Changing a nanobody against a nuclear transport factor 2 family protein

The target is a nuclear transport factor 2 family protein from Actinomycetota.

Target sequence: MPEPHPFRRAAESKDLELLRETLREDVVLHSPILFRGFEDRDVVAAVLTHVIAVFEDFRYLDEVVDGSTVVLRFKAMVGDRELEGIDLLELDADGKVAELTVFMRPLSAVNRFNERMIERFQASPPTAASPL

Starting nanobody, numbered sequentially along the chain: QVQLQESGGGLVQAGGSLRLSCAASGSISNFNFAGWYRQAPGKQREFVAISILGLKAYAGSVKGRFTISRDNAKNTVYLQMNSLEPEDTAVYYCNVADYDDDYWGQGTQVTVSA

The two are predicted to dock like this:
């Protein structure tokens, strides 16, 4: 029985500490929304925490592995809008996620997702950096 | 096309405070990202503080000492730096981004003497 990548397992179980541990310290997240990438493990983990909270009925449907590249296809709901997307992971030699690129469709669901993320970001206290 | 100009840098003794300002030539109300980065001589540029649609995060080395803020009415991003240490000596760069582009300032020197 193939074992899911730890990132997939952490995201599906909503284990935020495990999710953070799958990320390389200098990880970069490329979102489907913003031109500017998110840098740093604590920043990316904080963003992903909000993503997990916005998605309803989130599940990974497919996992494709090619060397250090992992592609995870997912579906979710945001309110009454269904969306689907891909998490593209590039792993380092230790199996940590060095780069995560997220693609999503359709546009109307992506717009709803962005609205919910903005609401959460504006309501959140500052993210405390972990001891580094 | 937005141009950014940093100001407020300079020489300060350890334990002192500085407030950096980053004035934009146009509206920043649509900017969903604002950040401060720094680069010391011979080192790579590093993350200091960011604000992503109101979510704020800080590098561990500056946590509790630095505060990022912005004033959309003045099209300005700020970095309040307290309890400065010699290790904070660097050129500090302002960065903002919208959905299509990012923009960088030219940098302002901060020097913290023992």
């Amino acid at each position: 029985m193939p074992e899911p990548h730890p990132f997939r397992r952490a995201a599906e179980s909503k284990d935020l500490e495990l999710l953070r541990e799958t990320l390389r310290e200098d990880v970069v997240l490329h979102s489907p929304i913003l031109f500017r990438g998110f840098e740093d493990r604590d920043v990316v983990a904080a963003v992903l925490t909000h993503v997990i909270a916005v998605f309803e009925d989130f599940r990974y449907l497919d996992e494709v592995v090619d060397g250090s590249t992992v592609v995870l296809r997912f579906k979710a709901m945001v309110g009454d809008r269904e969306l689907e997307g891909i998490d593209l992971l590039e792993l380092d030699a230790d199996g940590k996620v060095a780069e995560l690129t997220v693609f999503m469709r359709p546009l109307s669901a992506v717009n709803r997702f962005n609205e919910r993320m903005i609401e959460r970001f504006q309501a959140s206290p500052p993210t405390a950096a972990s001891p580094l | 096309q937005v141009q950014l100009q940093e100001s407020g840098g300079g020489l300060v003794q350890a334990g002192g405070s500085l407030r950096l300002s980053c004035a934009a030539s146009g509206s920043i109300s649509n900017f969903n990202f604002a950040g401060w980065y720094r680069q010391a001589p011979g080192k790579q540029r590093e993350f200091v503080a960011i604000s992503i649609l109101g979510l704020k995060a800080y590098a561990g080395s500056v946590k509790g000492r630095f505060t990022i803020s912005r004033d959309n009415a003045k099209n300005t991003v700020y970095l309040q730096m307290n309890s400065l240490e010699p290790e904070d000596t660097a050129v500090y760069y302002c960065n903002v981004a919208d959905y299509d582009d990012d923009y960088w300032g030219q940098g302002t020197q901060v020097t913290v003497s023992a």

Every structure and binding outcome here is a computer prediction, and none has been measured in an experiment.

The first mutant carries L53Y in the binder's CDR2 loop, and it is computed to be strongly favorable. Leu53 rests against the target's helical residues Ile118 and Phe121, and Tyr53 keeps both partners. Its broad aromatic ring probably covers this hydrophobic patch better. Other contacts rearrange too: the binder's Ile50, Leu55 and Ala57 gain the target's Phe38, Ser124 and Val43, respectively. Meanwhile, the binder's Asn32 leaves Leu34, Lys63 leaves Ala128, and Lys56 loses its backbone hydrogen bond to Thr127. This mutant becomes the reference, the design on which further changes are made and against which they are judged.

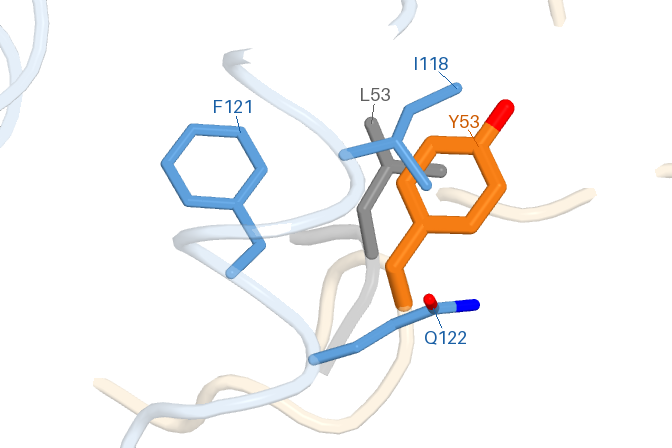
L53Y beside Ile118, Phe121 and Gln122, with the old side chain in gray, the new one in orange and target residues in blue. The close-ups each come from a single predicted structure, whose polar contacts are dashed; the text follows the consensus of the predictions, so the two can differ.

F33M, in CDR1, is computed to be favorable. Like the phenylalanine before it, Met33 lies against Arg36 and Phe38 in a target loop. A flexible hydrophobic chain may fit there more easily than a rigid ring, although the unchanged partners leave the reason open. The binder's Asn32 regains the target's Leu34, while its Tyr99 loses a backbone hydrogen bond to Phe35. Met33 joins Tyr53 in the reference.

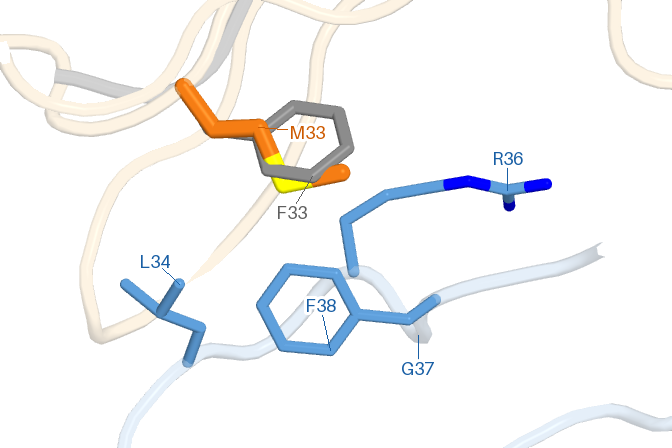
F33M with target residues Leu34, Arg36, Gly37 and Phe38.

Combining N32P in CDR1 with N95S in CDR3 is computed to be about neutral. Pro32 meets the target's Leu34 as Asn32 does, and position 95 only grazes the target's Arg36 with either side chain. Neither asparagine appears essential, though opposing effects could cancel. The reference stays as it is.

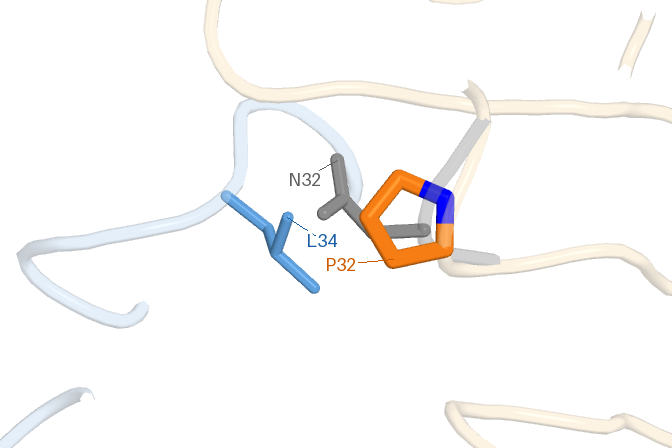
N32P next to the target's Leu34.

Y53Q and A57Y, both in CDR2, are together computed to be strongly unfavorable. Gln53 makes only faint contact with the target's Ile118 and Phe121, which the tyrosine lies firmly against. Tyr57 keeps alanine's contact with the target's Val43 and adds Ala129, but the binder's Ile50 loses Phe38 and its Leu55 loses Leu132. Removing the ring at 53 and adding bulk at 57 are both plausible causes, and the pair cannot separate them. Neither change is kept.

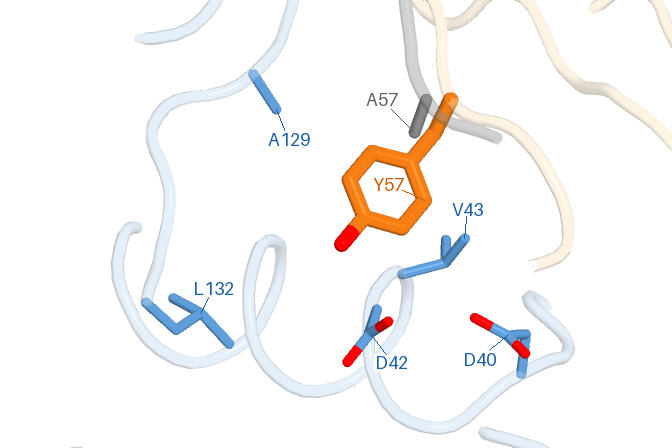
A57Y among target residues Asp40, Asp42, Val43, Ala129 and Leu132.

The CDR2 change G54Y is computed to be unfavorable by a wide margin. Gly54 just brushes the target's Phe121, whereas Tyr54 reaches Gln122, Ser124 and Pro126, and the binder's Tyr53 also gains Gln122. These added contacts do not explain the result. Glycine may allow a backbone shape that tyrosine strains, and it stays in the reference.

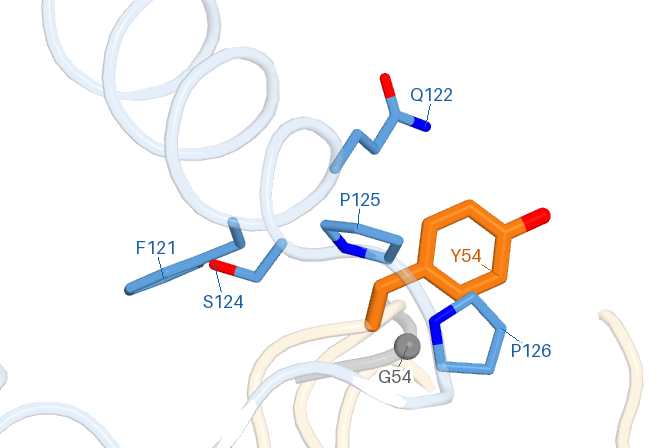
G54Y near target residues Phe121, Gln122, Ser124 and Pro126.

In CDR3, Y99P is computed to be strongly unfavorable. Tyr99 sits against the target's Ile33 and Leu34 and forms a hydrogen bond with Asn114. Proline keeps Leu34 but loses the other partners. It makes a backbone hydrogen bond to the target's Phe35, while the binder's Asp98 loses one to that same residue. The short ring probably cannot replace tyrosine's reach and polar tip, and the mutant is set aside.

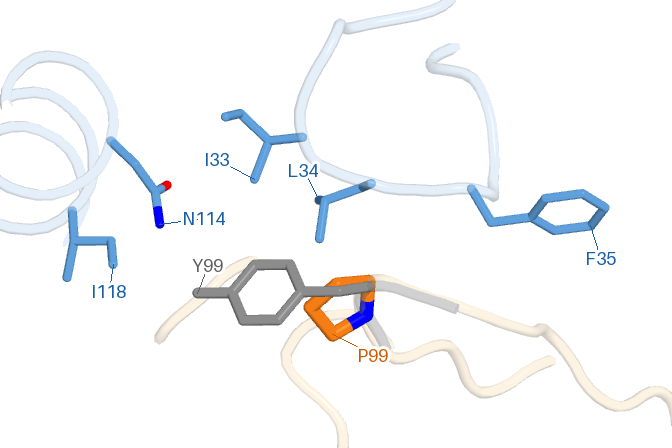
Y99P with target residues Ile33, Leu34, Phe35 and Asn114.

D102W, also in CDR3, is computed to carry a large penalty. Asp102 contacts the target's Phe35 and Arg36 and forms a salt bridge with the arginine. With tryptophan, the binder has no reliable predicted placement, so its new contacts cannot be read. Either the lost charge or the added bulk could be responsible. Asp102 is retained.

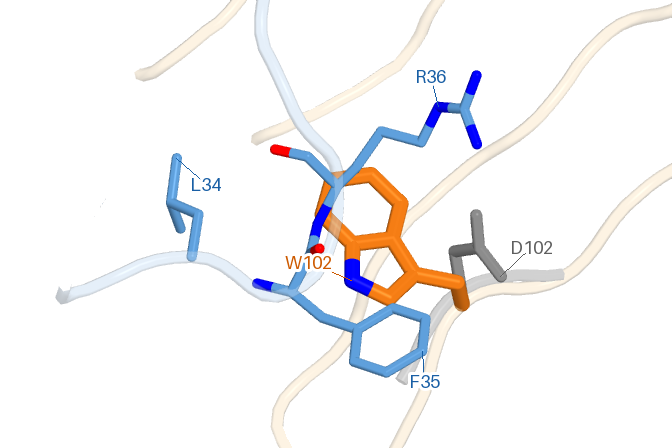
D102W laid onto the reference's pose, near target residues Leu34, Phe35 and Arg36.

The mutant carrying Y99L is computed to be highly unfavorable. Leu99 touches the target's Ile33 and makes a backbone hydrogen bond to Phe35, but it gives up Leu34 and the hydrogen bond to Asn114. The binder's Asn32 also loses Leu34. Hydrophobic character alone seems insufficient at 99, so the tyrosine stays.

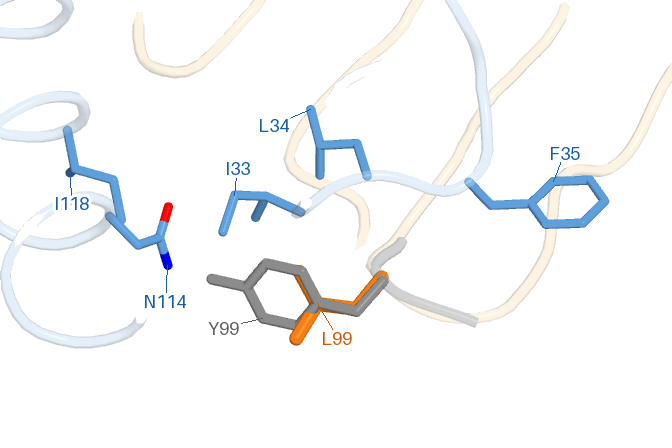
Y99L with target residues Ile33, Leu34, Phe35 and Asn114.

Pairing A57V in CDR2 with D100G in CDR3 is computed to be strongly unfavorable. Val57 keeps the target's Val43 and adds Asp42, while position 100 hardly reaches Phe35 before or after. The binder shifts on the target: its Ile50 trades Phe38 for Val43, Phe47 loses Glu39, Leu55 loses Leu132, and Tyr99 gains a backbone hydrogen bond to Phe35. A larger residue at 57 may nudge the binder aside, or glycine may loosen CDR3. Both changes are dropped.

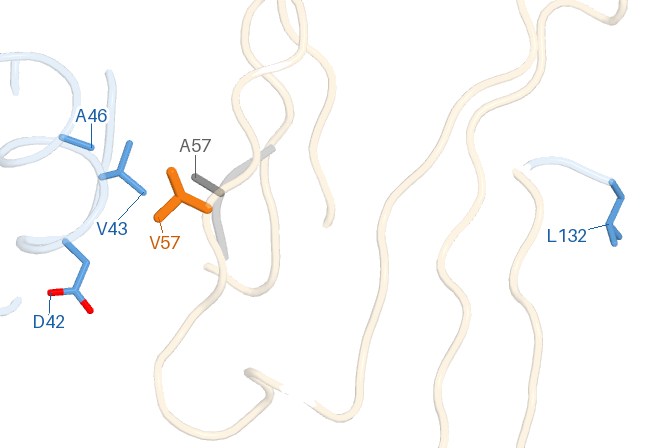
A57V among target residues Asp42, Val43, Ala46 and Leu132.

Y53D is computed to be very unfavorable, and the model no longer places the binder with confidence. Aspartate substitutes a short, charged side chain for the ring that covers the target's Ile118 and Phe121. Burying a charge against nonpolar residues is costly, which supports the idea that this patch prefers a large, largely hydrophobic partner. Tyr53 remains.

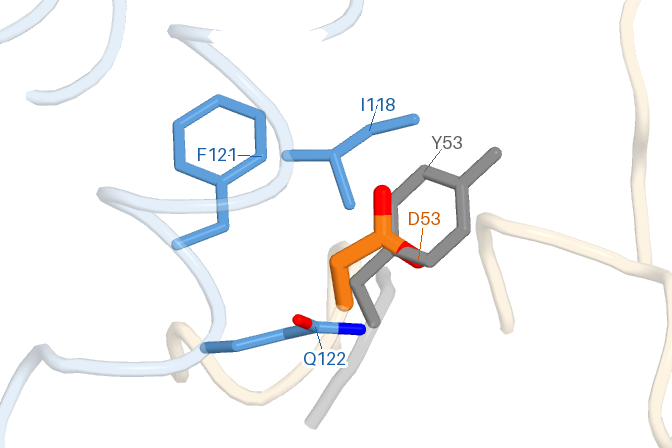
Y53D beside target residues Ile118, Phe121 and Gln122.

For D102L, the outcome is computed to be strongly unfavorable, and the binding pose is uncertain. Leucine is much closer to aspartate in size than tryptophan is, yet it too cannot form the salt bridge to the target's Arg36. The missing charge is therefore a likelier common cause than bulk. The reference is unchanged.

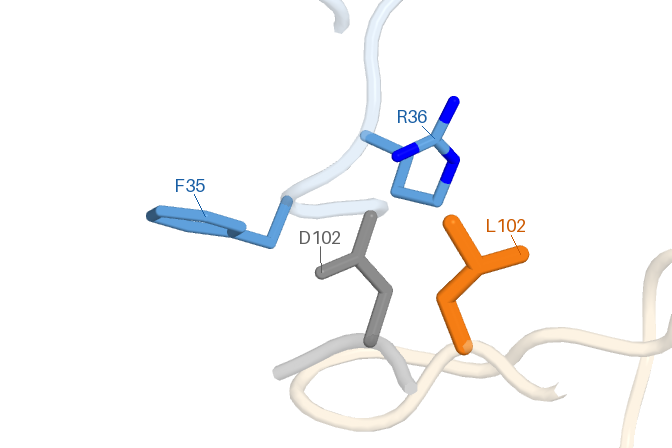
D102L near target residues Phe35 and Arg36.

Y53V with L55I is computed to be unfavorable to a large degree. In the reference, Tyr53 covers the target's Ile118 and Phe121, and Leu55 meets Phe121 and Leu132. The mutant yields no dependable pose. Valine may be too short for the patch, and two side chains that branch next to the backbone may distort CDR2, but the blame cannot be divided. Neither is carried forward.

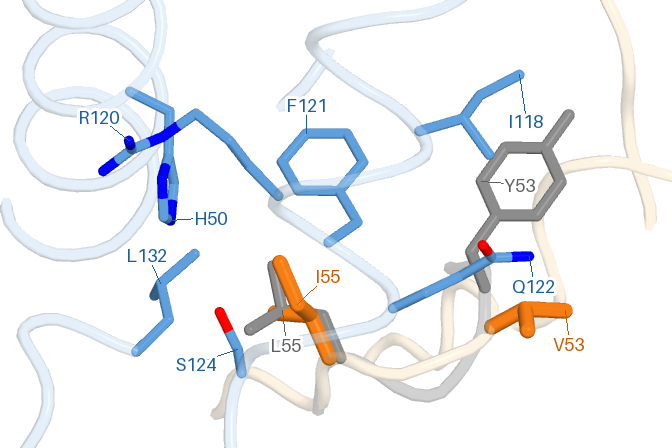
L55I and Y53V laid onto the reference's pose, near target residues Ile118, Phe121 and Leu132.

Y99I is computed to be strongly unfavorable. Ile99 makes a backbone hydrogen bond to the target's Phe35 but loses tyrosine's contacts with Ile33, Leu34 and Asn114. The binder's Asn32 also loses Leu34, and its Ala97 loses Arg36. Proline, leucine and isoleucine all lack both the aromatic ring and the hydroxyl, so either feature, or both, may be what matters. Tyr99 is kept.

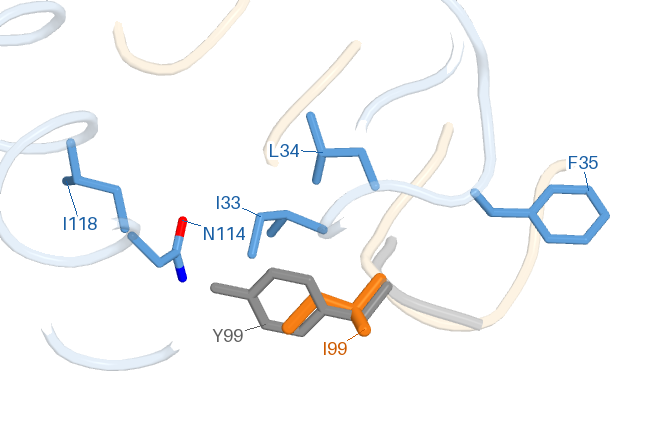
Y99I with target residues Ile33, Leu34, Phe35 and Asn114.

The CDR2 pair I52L and L55W is computed to be favorable. Leu52 keeps isoleucine's contacts with the target's Leu34, Phe38 and Phe121. Trp55 keeps Phe121, gives up Leu132 and gains Val47 and Ser124, while the binder's Asn32 loses Leu34. The large ring plausibly fills space between the target's helical Val47 and Phe121, though leucine may also fit better at 52, so the credit belongs to the pair. Both changes enter the reference.

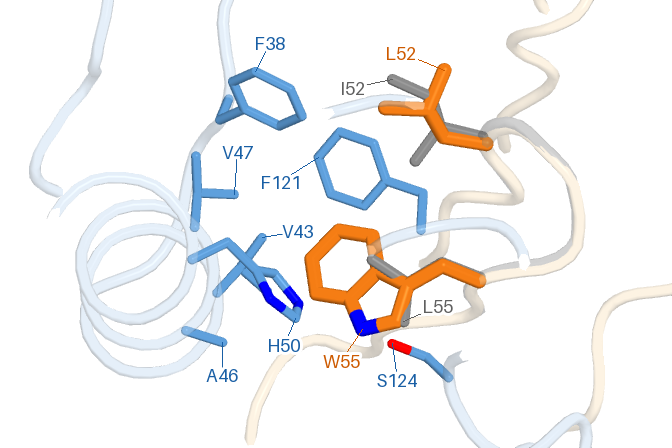
L55W and I52L with target residues Phe38, Val47, Phe121 and Ser124.

D102E is computed to make little difference. Like aspartate, Glu102 touches the target's Phe35 and forms the salt bridge with Arg36, and the binder's framework residue Tyr37 now also rests against that arginine. Set beside the tryptophan and leucine mutants, this suggests that negative charge matters more than exact length. The reference keeps Asp102.

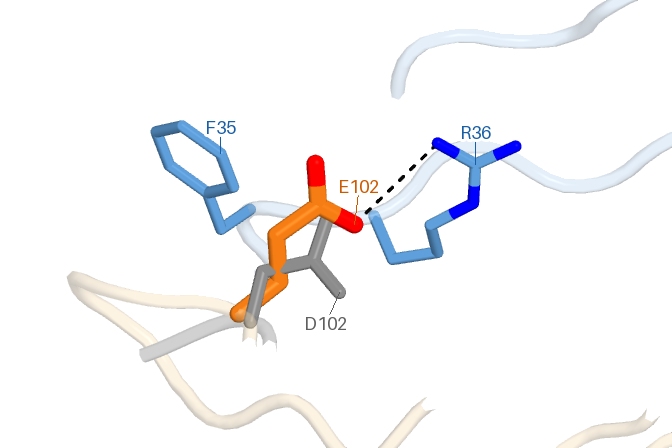
D102E near target residues Phe35 and Arg36.

The best design overall carries F33M, I52L, L53Y and L55W. Together they are computed to be strongly favorable relative to the start, and the interface is predicted with confidence.

Its sequence is: QVQLQESGGGLVQAGGSLRLSCAASGSISNFNMAGWYRQAPGKQREFVAISLYGWKAYAGSVKGRFTISRDNAKNTVYLQMNSLEPEDTAVYYCNVADYDDDYWGQGTQVTVSA

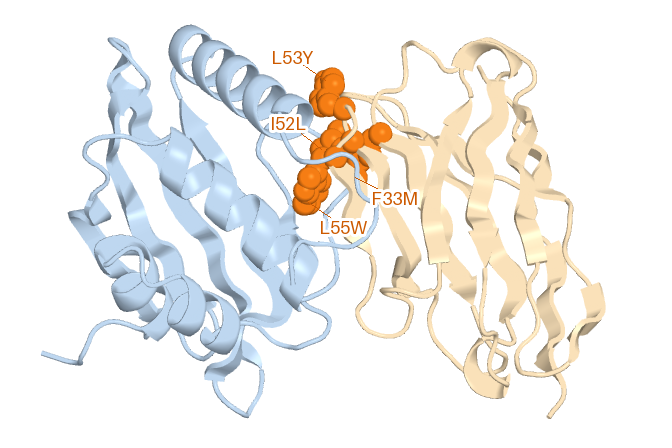
The whole final complex, with the target in pale blue, the binder in pale orange and side chains that differ from the start as orange spheres.

For this target, the predictions favor a binder that covers hydrophobic helix surfaces with CDR2 and holds the loop from Ile33 to Phe38 with CDR3 and CDR1. On the helices, they favor a large aromatic side chain, Tyr53, against the target's Ile118 and Phe121, along with the pair of Leu52 near Phe38 and Trp55 against Val47 and Phe121. At the loop, they favor a flexible Met33 beside the target's Arg36 and Phe38, an acidic residue at 102 for Arg36, and Tyr99 to span Ile33, Leu34 and Asn114. The binder's framework supports these contacts, with Tyr37 and Trp104 at the target's Arg36 and Phe47 at Glu39, Asp40 and Val43.

The predictions disfavor a short, charged residue at binder position 53, a bulky one at 54, aliphatic replacements at 99 and hydrophobic ones at 102. Small or polar residues at 53 and larger ones at 57 also look risky, although that evidence comes from paired changes.